Interviewer: The target is an Immunity MXAN-0049 protein domain-containing protein from Nitrobacteraceae.

Its sequence is: MYYLGSKPTLGHYANTQTLDGDVSKIEVADKSPDAGFDLNTASTYPANQGRPILTEHVPTVVEWQESAPVPDVDTVCGLLAVPPRFRVIIEQFEPGVHQFLPVDYLDRKAAAIAKRFFFVACNRLDSVDRVHTTMLLAKGMWIPPRDLVRRKEEIPPGIDINAPAKIVFNNAQIGDKHAWSDMFLPLYGPFLSDALGAALEAERFTGIGLGKGEAV

The starting minibinder is: MFDSPAEMLKLTINRGQHFNRKYKDDDEKFLEELIKSSRATADKFLDGLELDEVDAIVEDVYNRFMELR

Here is the predicted structure of the unmutated complex.
């Protein structure tokens, strides 16, 4: 499996500015409860919940602040912007599952220079393997063991608070899904199957972040 | 990969992009709202962070945005 993101340029992450919308008001469309992280408190990370977002406050126009070409994949206020060719590949693997919201890139002279989609993965899974993962499940989230010390909570017997935090995914729990968010990882994602991640990697999109993760 | 300071940095950058537009003419308000928002997130989601650590991350992100203004 793969972690999907973008490669921010250090010192240049202010390269794109929204011209409309209000990202602080974006909400998940379906907040029906499940075993995972409470969707009523997901307002900080609405696009990472594995469910469609309401479009009312989603930006439709952004300004590119640099003279360099717009990368294929970009991040704007936590929203992952992808090119049409990326959308085609996702739709080949999982047609009609995911949300793609049009966004236009303008230069500083208000000339249109690129078209993208904000990509929201709309599979919400319990995808983490409970045997091999060294993180702890608390308050609907996987947390690093060292965070128990800062909470001043009783440390369960056999927990090594100094162990490196490690997430291991479970292939049987992922099943036939290709792009997803995990219901216990509200701050992370989206995640990709091996096949979908390899297909996107082969396209050599500029600005794409693809990290290989462990699955059993 | 699952490091609360690294995750706080990512989240603070994302808010900085939003507040950079909202408070483009008010650097003090930018910093005030970035601190307030980042502390609230750390309290809800990143229990392992002290407020000093959050404030240090926020100040680093704020200084990066001010360099680009």
């Amino acid at each position: 499996m793969y972690y999907l993101g973008s490669k921010p340029t250090l010192g240049h992450y202010a390269n794109t500015q929204t011209l409309d919308g209000d990202v602080s008001k974006i909400e998940v469309a379906d907040k029906s409860p499940d075993a995972g992280f409470d969707l009523n408190t997901a307002s900080t990370y609405p696009a990472n919940q594995g469910r469609p977002i309401l479009t009312e406050h989603v930006p439709t126009v952004v300004e590119w602040q640099e003279s360099a070409p717009v990368p294929d994949v970009d991040t704007v206020c936590g929203l992952l912007a992808v090119p049409p060719r990326f959308r085609v590949i996702i739709e080949q693997f999982e047609p009609g599952v995911h949300q793609f919201l049009p966004v236009d890139y303008l230069d500083r002279k208000a000339a249109a220079i690129a078209k993208r989609f904000f990509f929201v993965a709309c599979n919400r899974l319990d995808s983490v393997d409970r045997v091999h993962t060294t993180m702890l499940l608390a308050k609907g989230m996987w947390i690093p063991p060292r965070d128990l010390v800062r909470r001043k909570e009783e440390i369960p017997p056999g927990i090594d608070i100094n162990a490196p935090a490690k997430i291991v995914f479970n292939n049987a729990q992922i099943g036939d899904k290709h792009a997803w968010s995990d219901m216990f990882l509200p701050l992370y994602g989206p995640f990709l199957s091996d096949a979908l991640g390899a297909a996107l990697e082969a396209e050599r999109f500029t600005g794409i972040g693809l990290g290989k993760g462990e699955a059993v | 990969m699952f490091d609360s300071p690294a995750e706080m940095l990512k989240l603070t950058i994302n808010r900085g992009q939003h507040f950079n537009r909202k408070y483009k003419d008010d650097d003090e308000k930018f910093l005030e709202e970035l601190i307030k928002s980042s502390r609230a997130t750390a309290d809800k989601f990143l229990d392992g962070l002290e407020l000093d650590e959050v404030d240090a991350i926020v100040e680093d992100v704020y200084n990066r945005f001010m360099e680009l203004r």

Designer: Every structure and binding outcome here comes from prediction rather than measurement.

Interviewer: The first round makes the binder replacements L46M/E53Q/V61L. Would they likely compromise its hold on the target?

Designer: Yes, the predicted hold is far weaker. At the start, loop residue L46 rests against target L187, E53 in helix 3 forms a salt bridge with target R150, and V61 has no steady target contact. The variant cannot be placed reliably on the target. Removing the charge may matter, but no single replacement can be blamed. The start remains the running best.

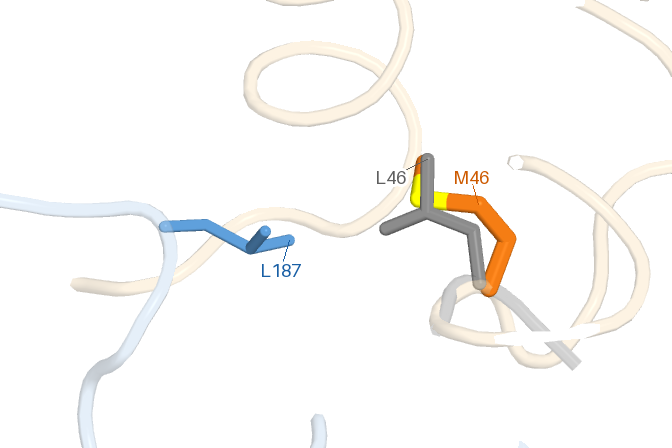
L46M beside target L187, overlaid on the earlier pose, with the old side chain gray, the new one orange and the target blue. Only one of the repeated predictions is pictured each time, with dashes for its possible hydrogen bonds; the description keeps to bonds found in a majority of the models.

Interviewer: How would you categorise Q17Y in helix 1: affinity-enhancing, affinity-reducing or affinity-neutral?

Designer: Strongly affinity-reducing, by prediction. Binder Q17 hydrogen-bonds to the backbone of target Y13 and C77, whereas tyrosine leaves no dependable binding pose. A slim amide probably reaches backbone groups where a bulky ring cannot fit.

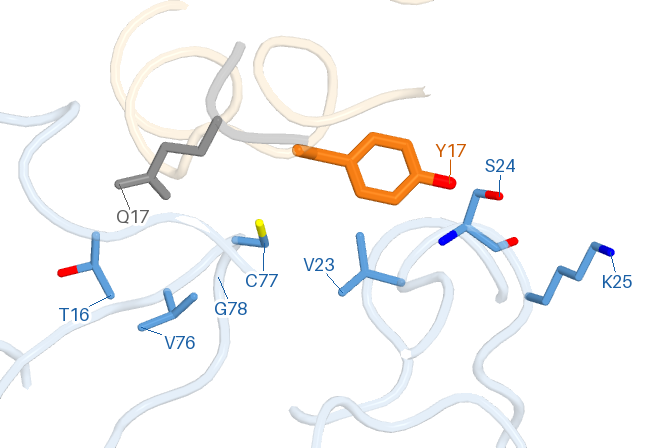
Q17Y overlaid on the earlier pose, near target T16, V23, V76 and C77.

Interviewer: Up, down or flat: how does F2V affect binding?

Designer: Roughly flat in the prediction. In the binder's opening loop, F2 touches target Y3, M135, I167 and Y188. Valine keeps only M135 and I167, and binder D3 loses its salt bridge to target R146. Those lost contacts seem dispensable, but the start stays the running best.

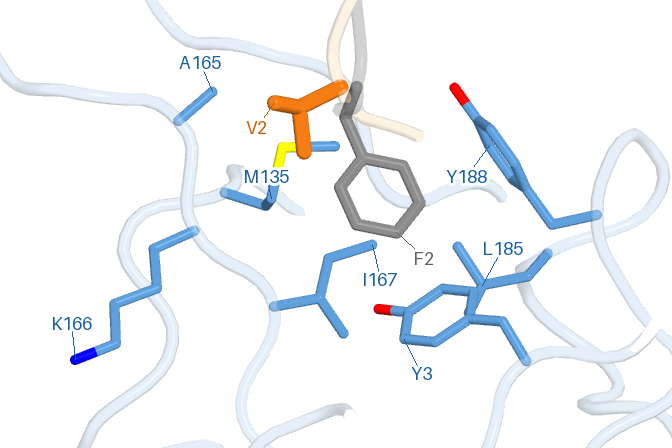
F2V among target Y3, M135, I167 and Y188.

Interviewer: Could I13F weaken the interaction with the target?

Designer: Unlikely; it is predicted to strengthen it greatly. In helix 1, isoleucine meets only target Y13, while phenylalanine reaches target L10 and A14 too. Binder L9 and K10 also settle against target Y13, and a hydrogen bond from binder Q17 shifts from the backbone of target Y13 to A14. The broad ring plausibly covers this hydrophobic patch more fully. I13F becomes the running best.

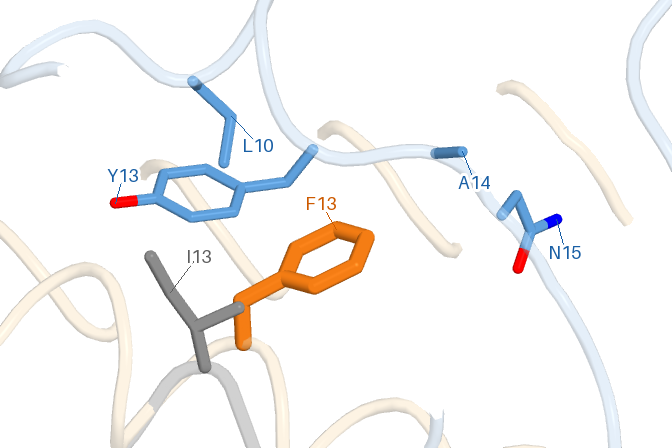
I13F with target L10, Y13, A14 and N15.

Interviewer: Does the binder bind better with E7T added?

Designer: Yes, modelled binding is better. E7, in helix 1, lies against target Y188. Threonine keeps that contact, hydrogen-bonds to Y188 and touches target L187, whose backbone gains a hydrogen bond from binder K10. A short side chain with both a methyl and a hydroxyl seems to suit this partly nonpolar site. E7T joins I13F in the running best.

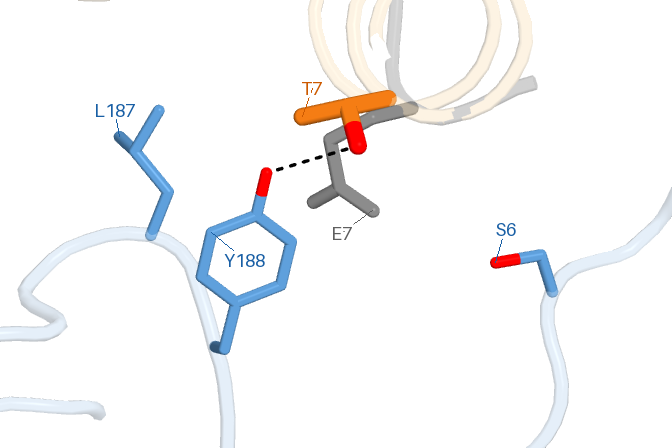
E7T with target S6, L187 and Y188.

Interviewer: Does R64F reduce the binder's affinity?

Designer: No, predicted affinity seems steady. From helix 3, R64 touches target L10, hydrogen-bonds to the backbone of target L10 and Y13, and pairs with target E66. Phenylalanine instead lies against target L10 and N15, while binder F13 and Q17 lose contact with target A14. Trading polar bonds for ring packing appears to break even, and the replacement is not kept.

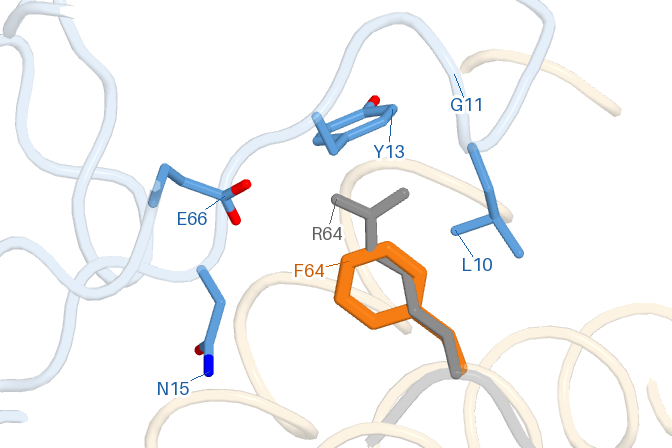
R64F near target L10, Y13, N15 and E66.

Interviewer: Would M1I/Q17F/E50H likely compromise the binder's hold?

Designer: Yes, severely, according to the prediction. In the running best, M1 touches target Y3, loop residue E50 forms a salt bridge with target R150, and Q17 bonds to the backbone of target A14, T16 and C77. The variant has no trustworthy pose. Given Q17Y, I suspect the ring at binder position 17, although this round does not isolate it.

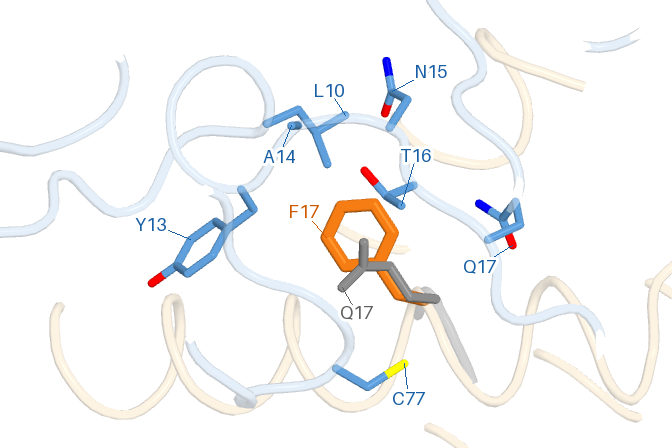
Q17F near target A14, T16, Q17 and C77.

Interviewer: Is K10Y affinity-enhancing, affinity-reducing or affinity-neutral?

Designer: Affinity-neutral, as computed. K10, in helix 1, leans on target Y13 and bonds to the backbone of target L187. Tyrosine keeps the Y13 contact and exchanges the bond for packing against target T75. Contacts appear elsewhere, including a salt bridge from binder D43 to target R151, without a clear benefit. The running best is unchanged.

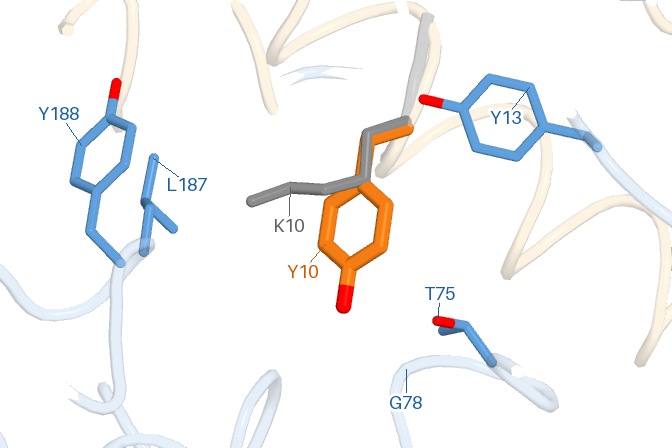
K10Y with target Y13, T75 and L187.

Interviewer: Does M1V send binding up, down or leave it flat?

Designer: It is expected to stay flat. The binder's first methionine rests on target Y3, which the shorter valine only grazes. As with F2V, this suggests that the tip of the chain tolerates some loss of packing. M1 stays.

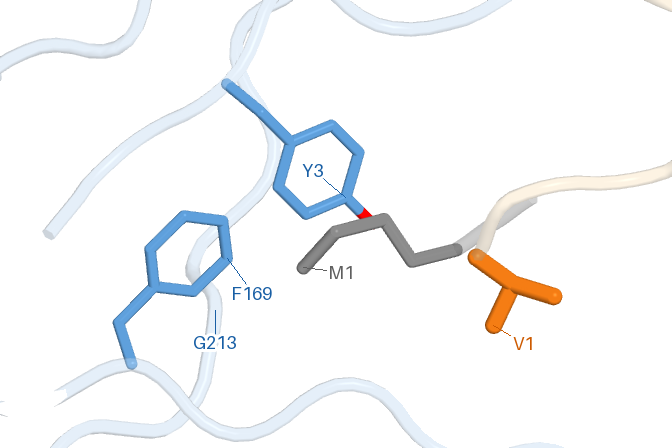
M1V near target Y3 and F169.

Interviewer: Could F13V/R21L/L68I weaken the interaction?

Designer: Yes, the modelled interaction is much weaker. Valine at binder position 13 keeps target Y13 but loses L10 and A14. R21, in helix 1, hydrogen-bonds to target T18 and the backbone of D20 and G21, which a leucine side chain cannot do. In helix 3, L68's packing against target N15 gives way to glancing contacts. Each loss could contribute, and their shares cannot be separated.

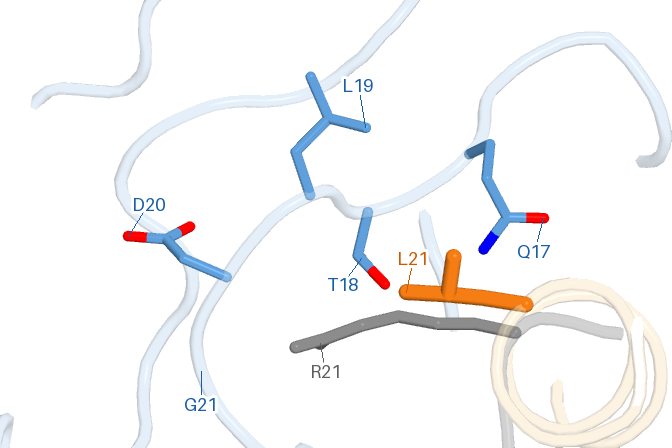
R21L beside the target stretch from Q17 to G21.

Interviewer: Does the binder bind better with L9S?

Designer: No, predicted binding is worse. L9, in helix 1, nestles against target T9, L10 and Y13, while serine makes no lasting contact. Binder F13 also loses target L10 and A14. I infer that leucine both covers the hydrophobic patch and supports the neighbouring ring, jobs for which serine is too small and polar.

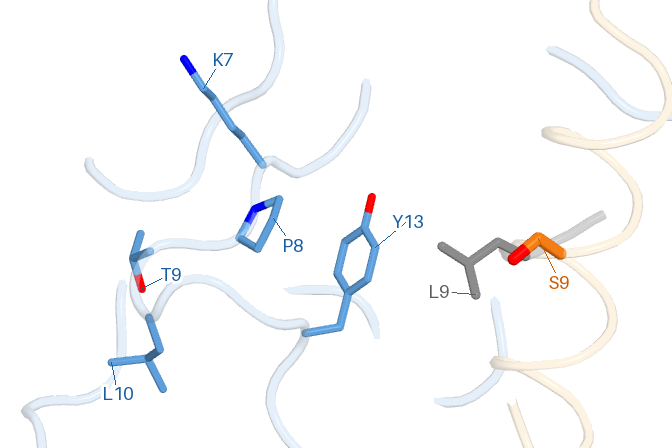
L9S with target T9, L10 and Y13.

Interviewer: Does N20D/E50N/F65I reduce affinity?

Designer: Yes, computed affinity falls sharply. In helix 1, aspartate keeps N20's hydrogen bond to target Q17 and adds one to target N15. Binder position 65 only brushes N15 either way. E50N gives up the salt bridge to target R150, and binder L9 loses target T9. The missing bridge or the new charge at position 20 could be costly, but the contacts do not settle why the drop is so large.

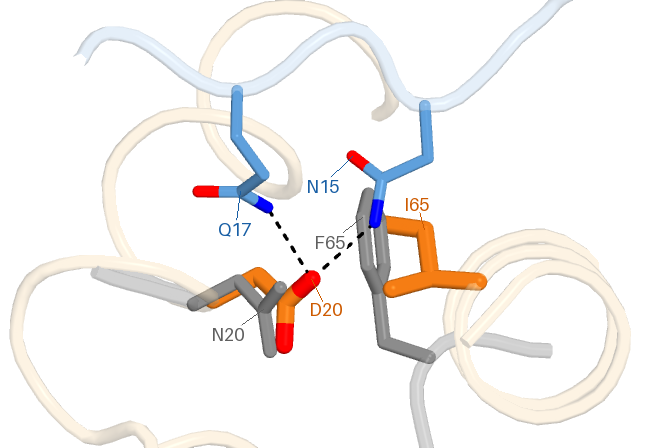
N20D/F65I with target N15 and Q17.

Interviewer: Would F13M likely loosen the binder's hold?

Designer: Yes, a weaker hold is predicted. Methionine still reaches target L10 and Y13 but misses A14. Binder L9 also loses target Y13, and binder Q17 stops packing against target C77. Hydrophobicity alone seems insufficient here: a flat, rigid ring probably organises the patch better than a flexible chain. The running best still carries just E7T/I13F.

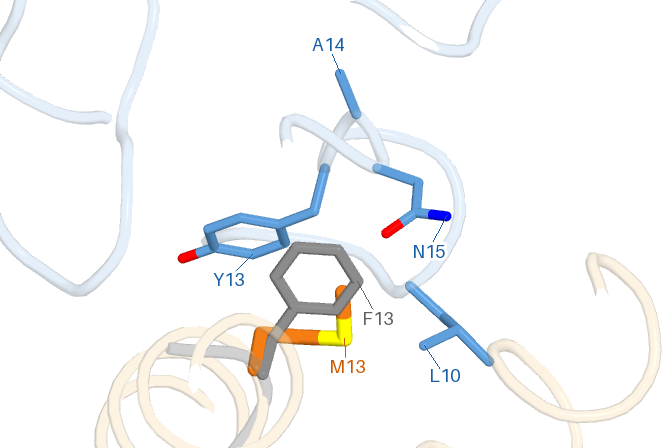
F13M with target L10, Y13, A14 and N15.

Interviewer: How would you categorise K10R/D47P/R64F: enhancing, reducing or neutral for affinity?

Designer: Affinity-enhancing, in the prediction. Binder R10 keeps lysine's bond to the backbone of target L187 but not its contact with target Y13. P47 still sits against target D147 and R151, without aspartate's salt bridges to target K139 and R151. F64 again meets target L10 and N15.

The contacts do not explain the gain. Proline might stiffen the binder's loop, and R64F alone made little difference, but none can be credited individually. All three enter the running best.

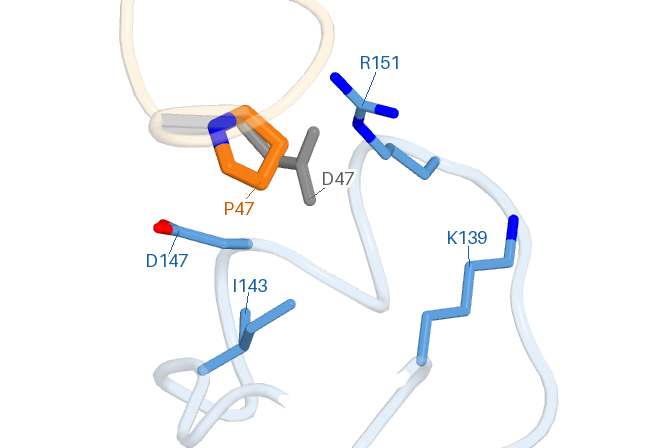
D47P near target K139, I143, D147 and R151.

Interviewer: Up, down or flat: what does D43E do to binding?

Designer: Flat, as modelled. D43, in helix 2, meets target R151 through a backbone hydrogen bond and a salt bridge. The longer glutamate keeps only the backbone bond, suggesting that this bridge adds little. The replacement is not kept.

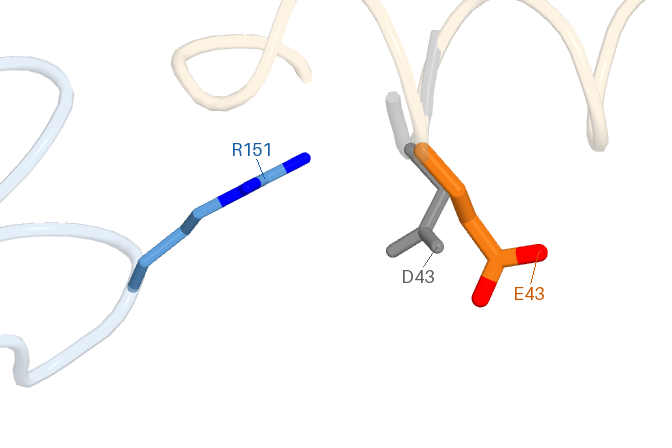
D43E beside target R151.

Interviewer: Which design ranks best overall?

Designer: The one carrying E7T/K10R/I13F/D47P/R64F. It has a confidently modelled interface and is predicted to bind far better than the start.

Its sequence is: MFDSPATMLRLTFNRGQHFNRKYKDDDEKFLEELIKSSRATADKFLPGLELDEVDAIVEDVYNFFMELR

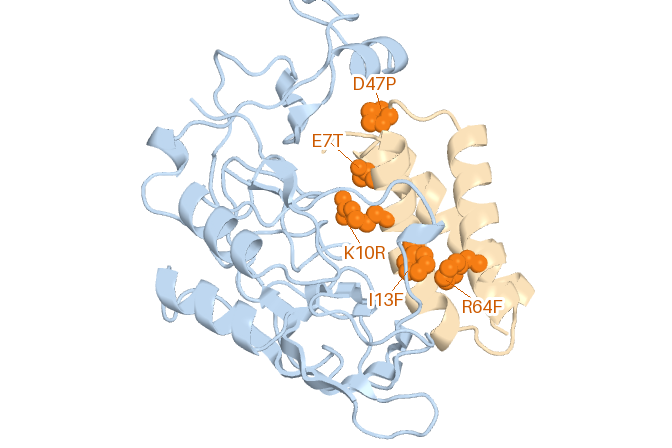
The whole final complex, with the target pale blue, the binder pale orange and the side chains that differ from the start as orange spheres.

Interviewer: What does this target want from a binder?

Designer: The predictions favor an interface built around helix 1. Binder position 13 does best with phenylalanine among the residues tried, with leucine at 9 helping to cover target L10 and Y13. Position 7 benefits from a small hydroxyl-bearing side chain beside target Y188. Glutamine at 17 and arginine at 21 supply hydrogen bonds to the target's backbone, although R21 is only ever changed in combination.

Beyond that helix, the best design keeps hydrophobic F45 and L46 against target L187 and acidic E50 beside target R150. Binder R10, P47 and F64 are favored as a set, while positions 1, 2 and 43 tolerate the replacements tried.

The predictions disfavor aromatic rings at binder position 17, a small polar residue at 9 and giving up the ring at 13. Removing acidic partners of target R150 also calls for caution, though that evidence comes only from combined replacements.